# Mutations in a nanobody designed against a Chloroflexota ester cyclase

The binder covered a largely hydrophobic surface of this Chloroflexota ester cyclase, formed by helices, strands and their connecting loops. It was a 121-residue nanobody (VHH) that made contact through all three CDR loops. All structures and binding effects described here were inferred by computation, and none was observed experimentally.

Target sequence: MRRGDFNKKNVDALGDFLAEDIVDHNPPPNVEPGIAGIKVMFREFFAAFPDMSVQVDDLIAEGDKVVMRVTTTGTHQGDFMGIAATGKKVSFGEIHILRIADGKMAEHWGVEDQMGMMQQLGVIPS

Starting binder: QVQLVESGGGLVQAGGSLRLSCTASGYFFLFSRLAWYRQAPGKERELVAAIKYSGTTNYADSVKGRFTISRDNTKNTVSLQMDSLKPEDTAVYYCNARLPVWSPGSAYEFWGQGTQVTVSS

The two are predicted to dock like this:
């Protein structure tokens, strides 16, 4: 079973929740804007962490904005940003702000505890 | 904080009708999908009907033609009109709402407390 086929099916369904003109204010490097770039980003993450799980720890809504504080967990089982699979488990926090229009995500701002993740992978010192 | 409150359950004779209502205490336009689920004693919770923000509906085969889901944006409500009720429809009915999250294959779900529907023969 190829890892990409399973993750592709989940990522393709994400388009049902993204506005056609979505703006991501914090895109990863080297992806095209909009839905296509967001799908590439998630495909690459799922390929590296096929057991990825997201737990919503907090949800705050005001006006047309939703803020989610989440904990993401996974096991590093594929290439990620040039780092070969380490087999190590990660657990790190993220905060995402979404503007919602017509039941779809229209804008995104996000930050992740990237230093904590890299320390857990053993790529930088704790 | 979003809360979902169901009403309209009760006891009805077979062939009768009930209308369930679910009111959301938050912003209704945030939800991509509203739904009704049901659970009979000793059985798994099952989807009965869903309505997307677009107005697209989906029904379980067992209720098609008898049940109608609708949403009223001015009252922040979702309703389930249940006609031609059968004893097999006896269950606790739950209101469900989905909010998109920044993760594929995931949605944040809100559940109501449930309302009992009992259909006597």

Each chain was numbered sequentially, without an antibody numbering scheme. Mutations always refer to the binder, and each mutant was compared with the parent sequence, the best design up to that point.

## The middle of CDR3

The first mutant carried W102→Y. The tryptophan had rested against target D24, I38, M41, F42, H96, L98, M105 and H108, also hydrogen-bonding to H108. The mutation was predicted to be unfavorable for binding. No reliable placement emerged for the mutant, but the smaller tyrosine probably could not reproduce both the indole's broad contact and its hydrogen bond.

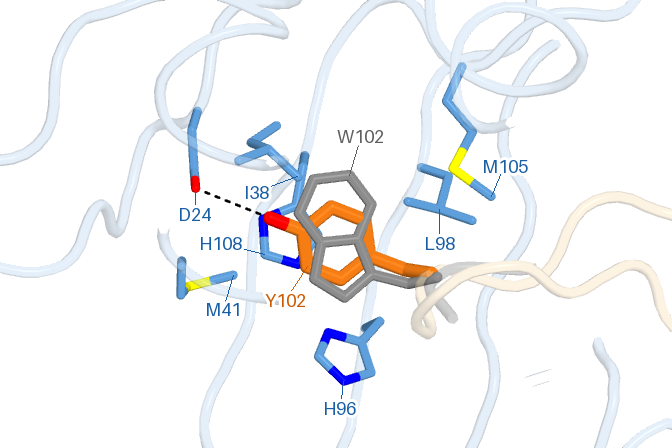
W102→Y is shown near target M41, H96 and H108, with the old side chain gray, the new one orange and target residues blue. In every panel, a dashed line is a polar contact in that particular model; the text counts only contacts that most of the models share.

G105→F replaced a glycine that only grazed target N10. Against the parent sequence, it was predicted to give a better binder, and it was kept. The ring met target F6, K8, K9 and V54, while binder S106 and A107 gained hydrogen bonds to target N7 and S106 reached target F17. Added nonpolar contact and a reseated loop may both have helped.

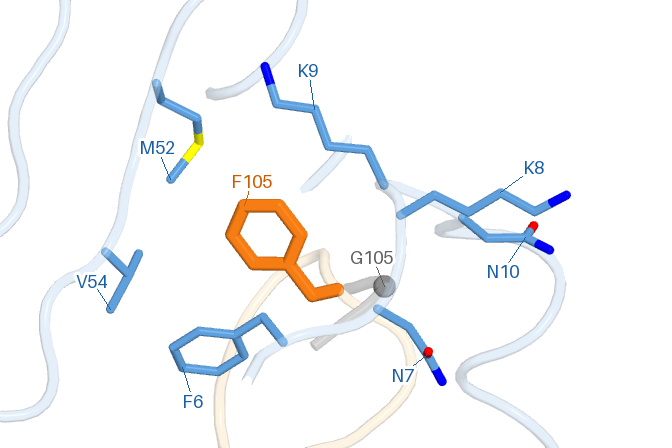
G105→F is shown with target F6, K8, K9 and V54.

## CDR1 and the flanks of CDR3

S32→N and R98→L were introduced together. The serine had touched target F17 and G103, and the arginine had brushed target N7. Adding the pair was expected to make binding much tighter, and both were carried forward. Binder N32 hydrogen-bonded to the backbone of target D16 and G103, and binder L98 joined it against target F17, although binder S106 lost its hydrogen bond. An amide bridging backbone groups and a leucine covering an aromatic ring were both plausible gains, but their shares could not be separated.

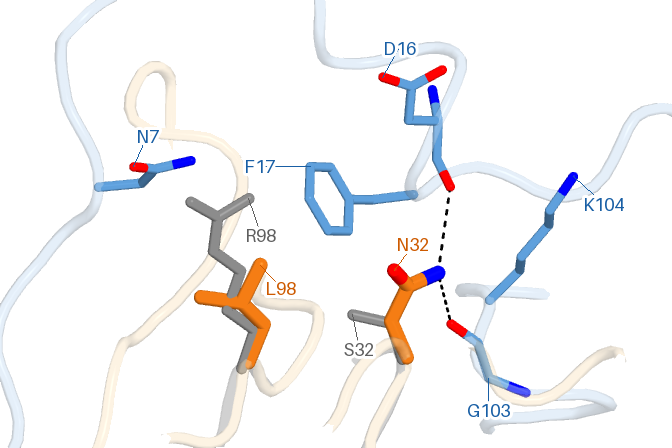
S32→N and R98→L are shown with target D16, F17 and G103.

L99→W enlarged a residue lying on target strand residues L59 and V66. Its computed effect was to weaken the interaction greatly. Tryptophan reached the same partners, but binder P100, S103 and F110 each lost a contact, suggesting that its bulk displaced the rest of CDR3.

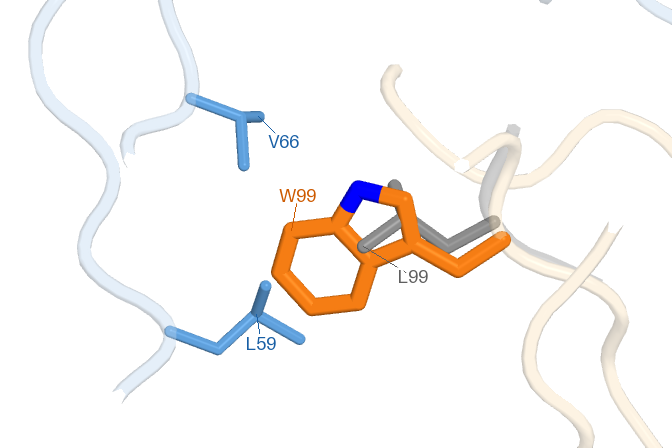
L99→W is shown with target L59 and V66.

The next mutant combined N32→H, L99→I and F110→W. N32 had bridged the backbone of target D16 and G103, L99 had touched target L59 and V66, and F110 had touched target G4 and L59. The set was predicted to be strongly unfavorable. Histidine kept only the hydrogen bond to G103, isoleucine made marginal contact, and tryptophan exchanged target L59 for R3. Any of these changes could have contributed.

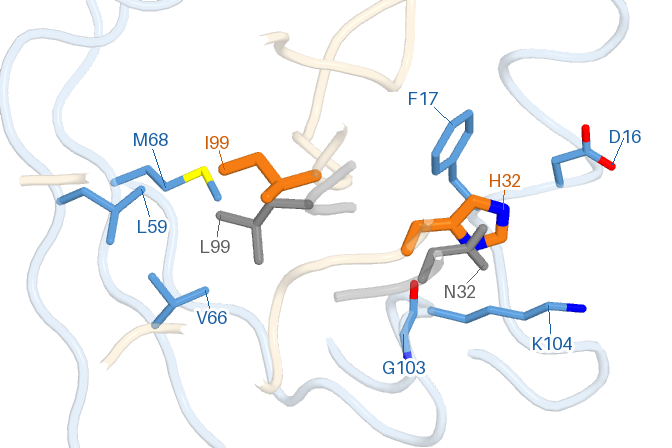
N32→H and L99→I are shown with target D16, L59, V66 and G103.

## CDR3 and its neighbors along the hydrophobic surface

V101→T, F105→G and S106→G altered residues that had contacted, respectively, target F6 and M68; F6, K9, F46 and V54; and L14 and F17. The binder was predicted to be essentially unchanged, and the parent sequence stayed. Threonine retained M68, while the glycines hardly engaged the target. The contacts did not explain this tolerance, which suggested that F105 was dispensable in this combination despite its earlier benefit.

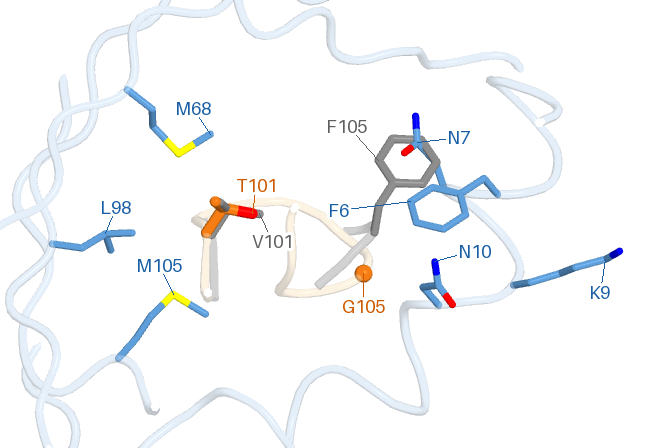
F105→G and V101→T are shown with target F6, K9 and M68.

Another mutant carried V101→M, S103→W and F110→T. Valine had touched target F6 and M68, serine F6, and phenylalanine G4 and L59. Together, the mutations were expected to make binding much weaker. The complex could not be modelled reliably, so crowding by the two larger side chains and loss of the ring at 110 remained only possible causes.

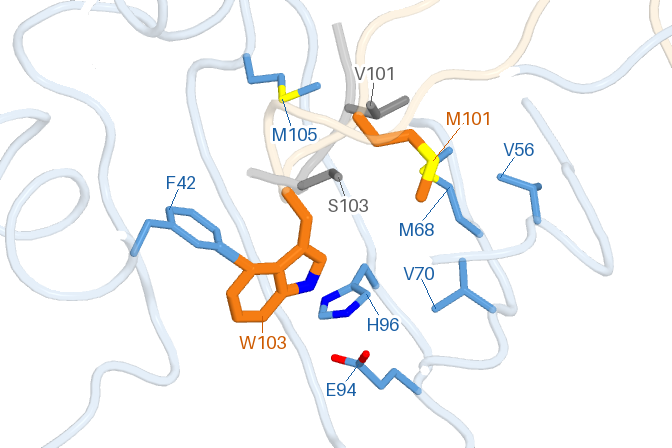
S103→W and V101→M are shown with target F42, M68 and H96.

F31→W, N32→R and F110→D replaced a ring at the fringe of target G103, the backbone-bridging asparagine and the ring on target G4 and L59. In the prediction, they greatly weakened the interaction. No dependable binding geometry was found. Placing charges where neutral side chains had fitted may have been costly, but no mutation was isolated.

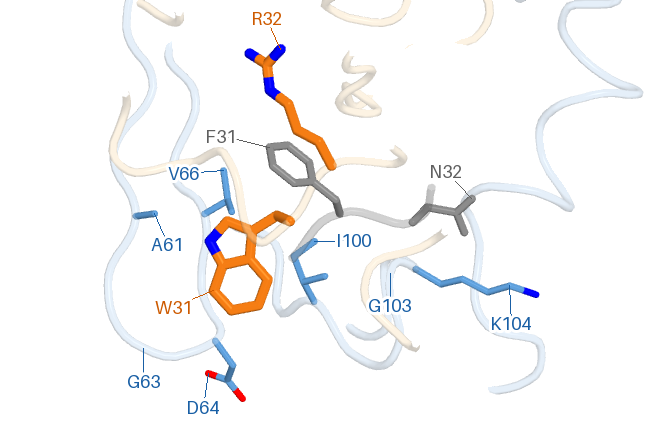
F31→W and N32→R are shown with target D64, I100 and G103.

S103→G removed a small side chain that touched target F6. It was computed to be strongly unfavorable. Glycine only skimmed target L14 and F42, and binder A107 and Y108 lost hydrogen bonds to the target backbone. A more flexible loop may have held its neighbors in place less well.

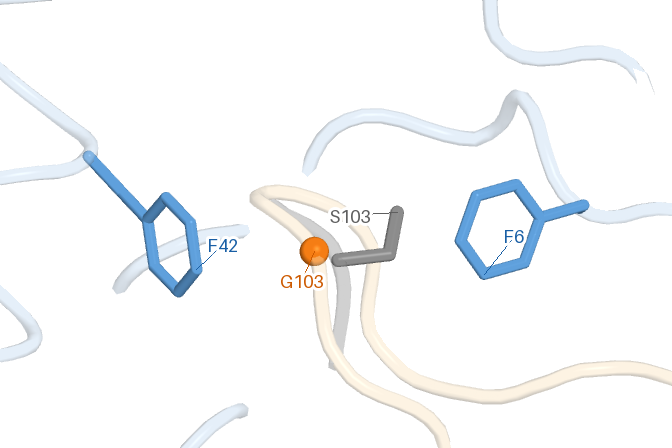
S103→G is shown with target F6 and F42.

P100→W replaced a proline nestled among target F17, I100 and M105. It was predicted to leave a far poorer binder. The mutant had no trustworthy pose, but tryptophan was probably too large for this site and lacked proline's restraint on the backbone.

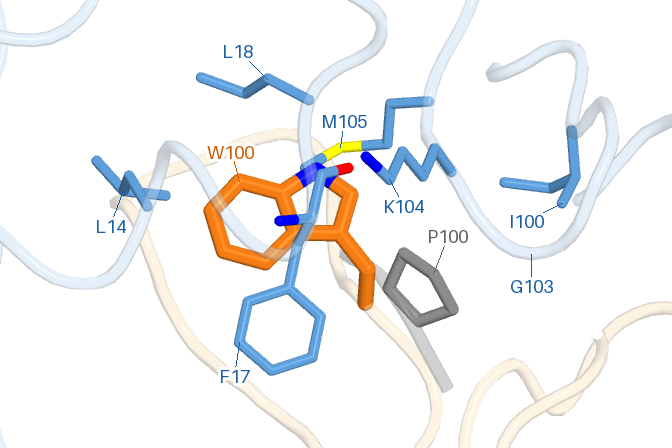
P100→W, laid onto the parent sequence's pose, is shown with target F17, I100 and M105.

## The target's N-terminal segment and strands

Y108→S removed a tyrosine that lay against target G4, D5, F6, V56 and L59 and hydrogen-bonded to the G4 backbone. This was expected to make binding much weaker. Serine made no lasting contact, and binder V101 and S103 lost target F6. The ring seemed to have held the target's N-terminal segment against CDR3.

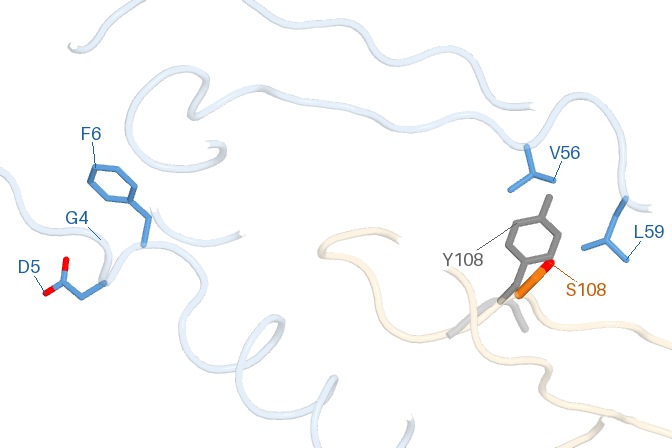
Y108→S is shown with target G4, F6, V56 and L59.

Y27→R was paired with F110→S. The tyrosine had touched target L59 and A61 and hydrogen-bonded to the L59 backbone, while the phenylalanine had touched target G4 and L59. The modelled effect was a weaker interaction. Arginine formed a salt bridge with target E62 and a hydrogen bond to the A61 backbone, whereas serine scarcely reached G4. These exposed polar contacts apparently did not repay the loss of both rings from L59.

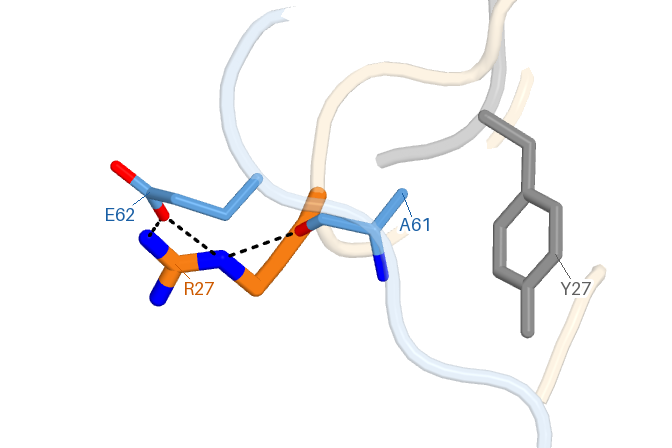
Y27→R is shown with target A61 and E62, with the old binder laid onto the new pose.

Y27→I, V101→A and A107→N changed that same tyrosine, the valine on target F6 and M68, and an alanine that touched target F17 and made a backbone hydrogen bond with target N7. The combination was predicted to be strongly unfavorable. Isoleucine kept only target A61, and the other two made glancing contacts. The binder shifted and its W102 lost the hydrogen bond to target H108, so the damage appeared to spread beyond the mutated sites.

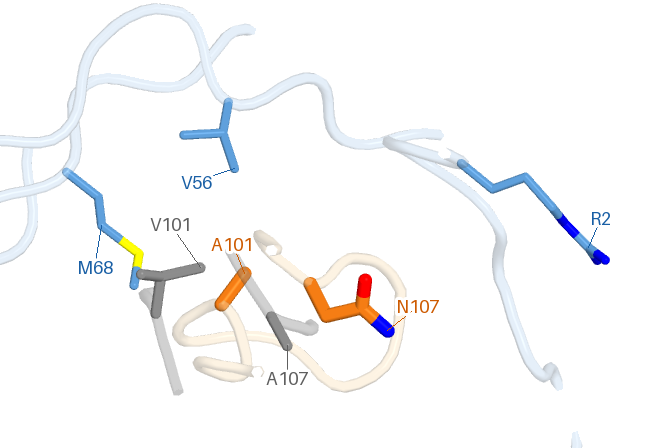
A107→N and V101→A are shown with target R2, V56 and M68, with the old binder laid onto the new pose.

## The CDR3 tip and the interface rim

P104→L replaced a proline resting on target F42, F46 and M52. It was predicted to give a poorer binder. Leucine kept those partners, but binder F105 lost target F6 and V54, and binder S106 lost target F17. Proline's contribution therefore probably included shaping the turn.

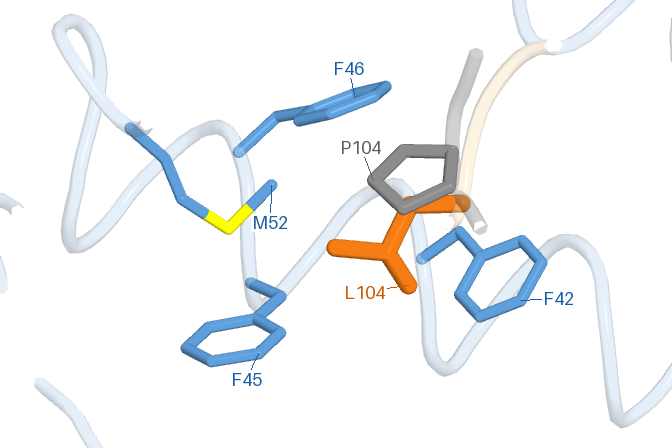
P104→L is shown with target F42, F46 and M52.

Y53→F removed the hydroxyl from a CDR2 ring lying against target loop residues D102 and G103. Binding was expected to be about the same, and the mutation was not adopted. Phenylalanine kept both contacts, suggesting that the hydroxyl added little.

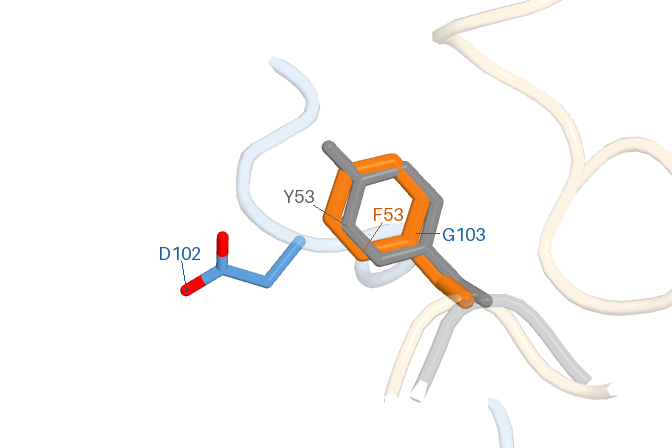
Y53→F is shown with target D102 and G103.

F29→N, V101→I and S106→G were combined. In the parent sequence, F29 had no persistent contact, V101 touched target F6 and M68, and S106 touched target L14 and F17. The set was predicted to strengthen the interaction and was kept. Asparagine stayed clear of the target, isoleucine retained M68, and glycine made only faint contact. Isoleucine might have filled its site better, but several contacts were lost, and the contacts did not account for the gain.

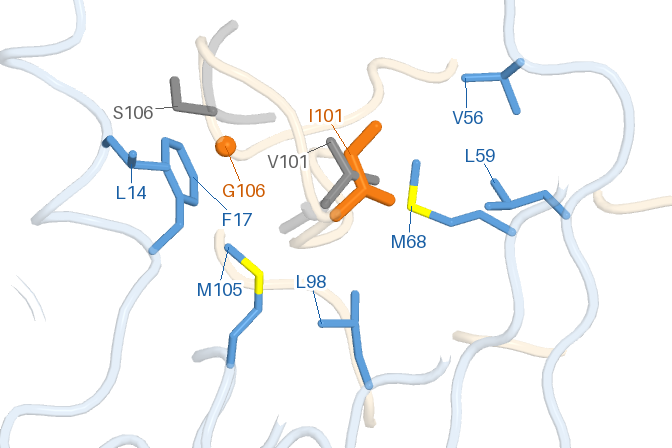
V101→I and S106→G are shown with target L14, F17 and M68.

## The interface as a whole

The best design carried F29→N, S32→N, R98→L, V101→I, G105→F and S106→G. Its interface was modelled with confidence, and it was predicted to bind far better than the starting binder.

Final binder: QVQLVESGGGLVQAGGSLRLSCTASGYFNLFNRLAWYRQAPGKERELVAAIKYSGTTNYADSVKGRFTISRDNTKNTVSLQMDSLKPEDTAVYYCNALLPIWSPFGAYEFWGQGTQVTVSS

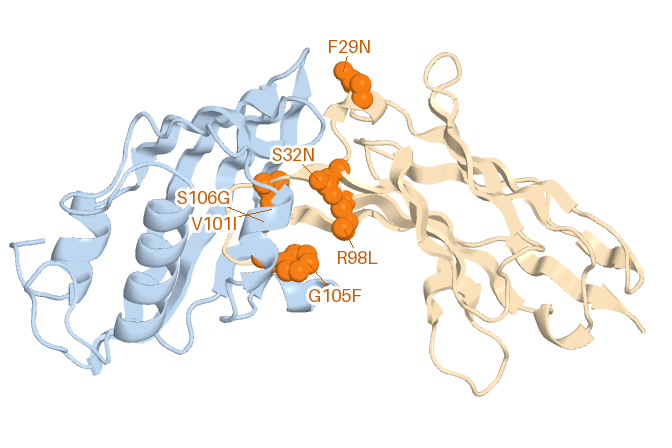
The final complex is shown with the target pale blue, the binder pale orange and side chains that differ from the start as orange spheres.

The predictions favored a hydrophobic CDR3 with a preserved shape. At binder positions, this meant tryptophan at 102 against target M41, F42 and H108, tyrosine at 108 across target F6, V56 and L59, and leucine at 99 on target L59 and V66. Prolines at 100 and 104 and serine at 103 appeared to support the loop.

Asparagine at 32 and leucine at 98 were favored as a pair around target F17. A medium, β-branched side chain at 101 suited target M68, and aromatics at 27 and 110 suited target L59, although these positions were only varied in combinations. Phenylalanine at 105 helped in one setting, and either ring tested served at 53.

The predictions argued against tryptophan at 99 or 100, glycine at 103, shrinking the aromatics at 102 or 108, and trading the rings on target L59 for polar side chains, even when a salt bridge resulted.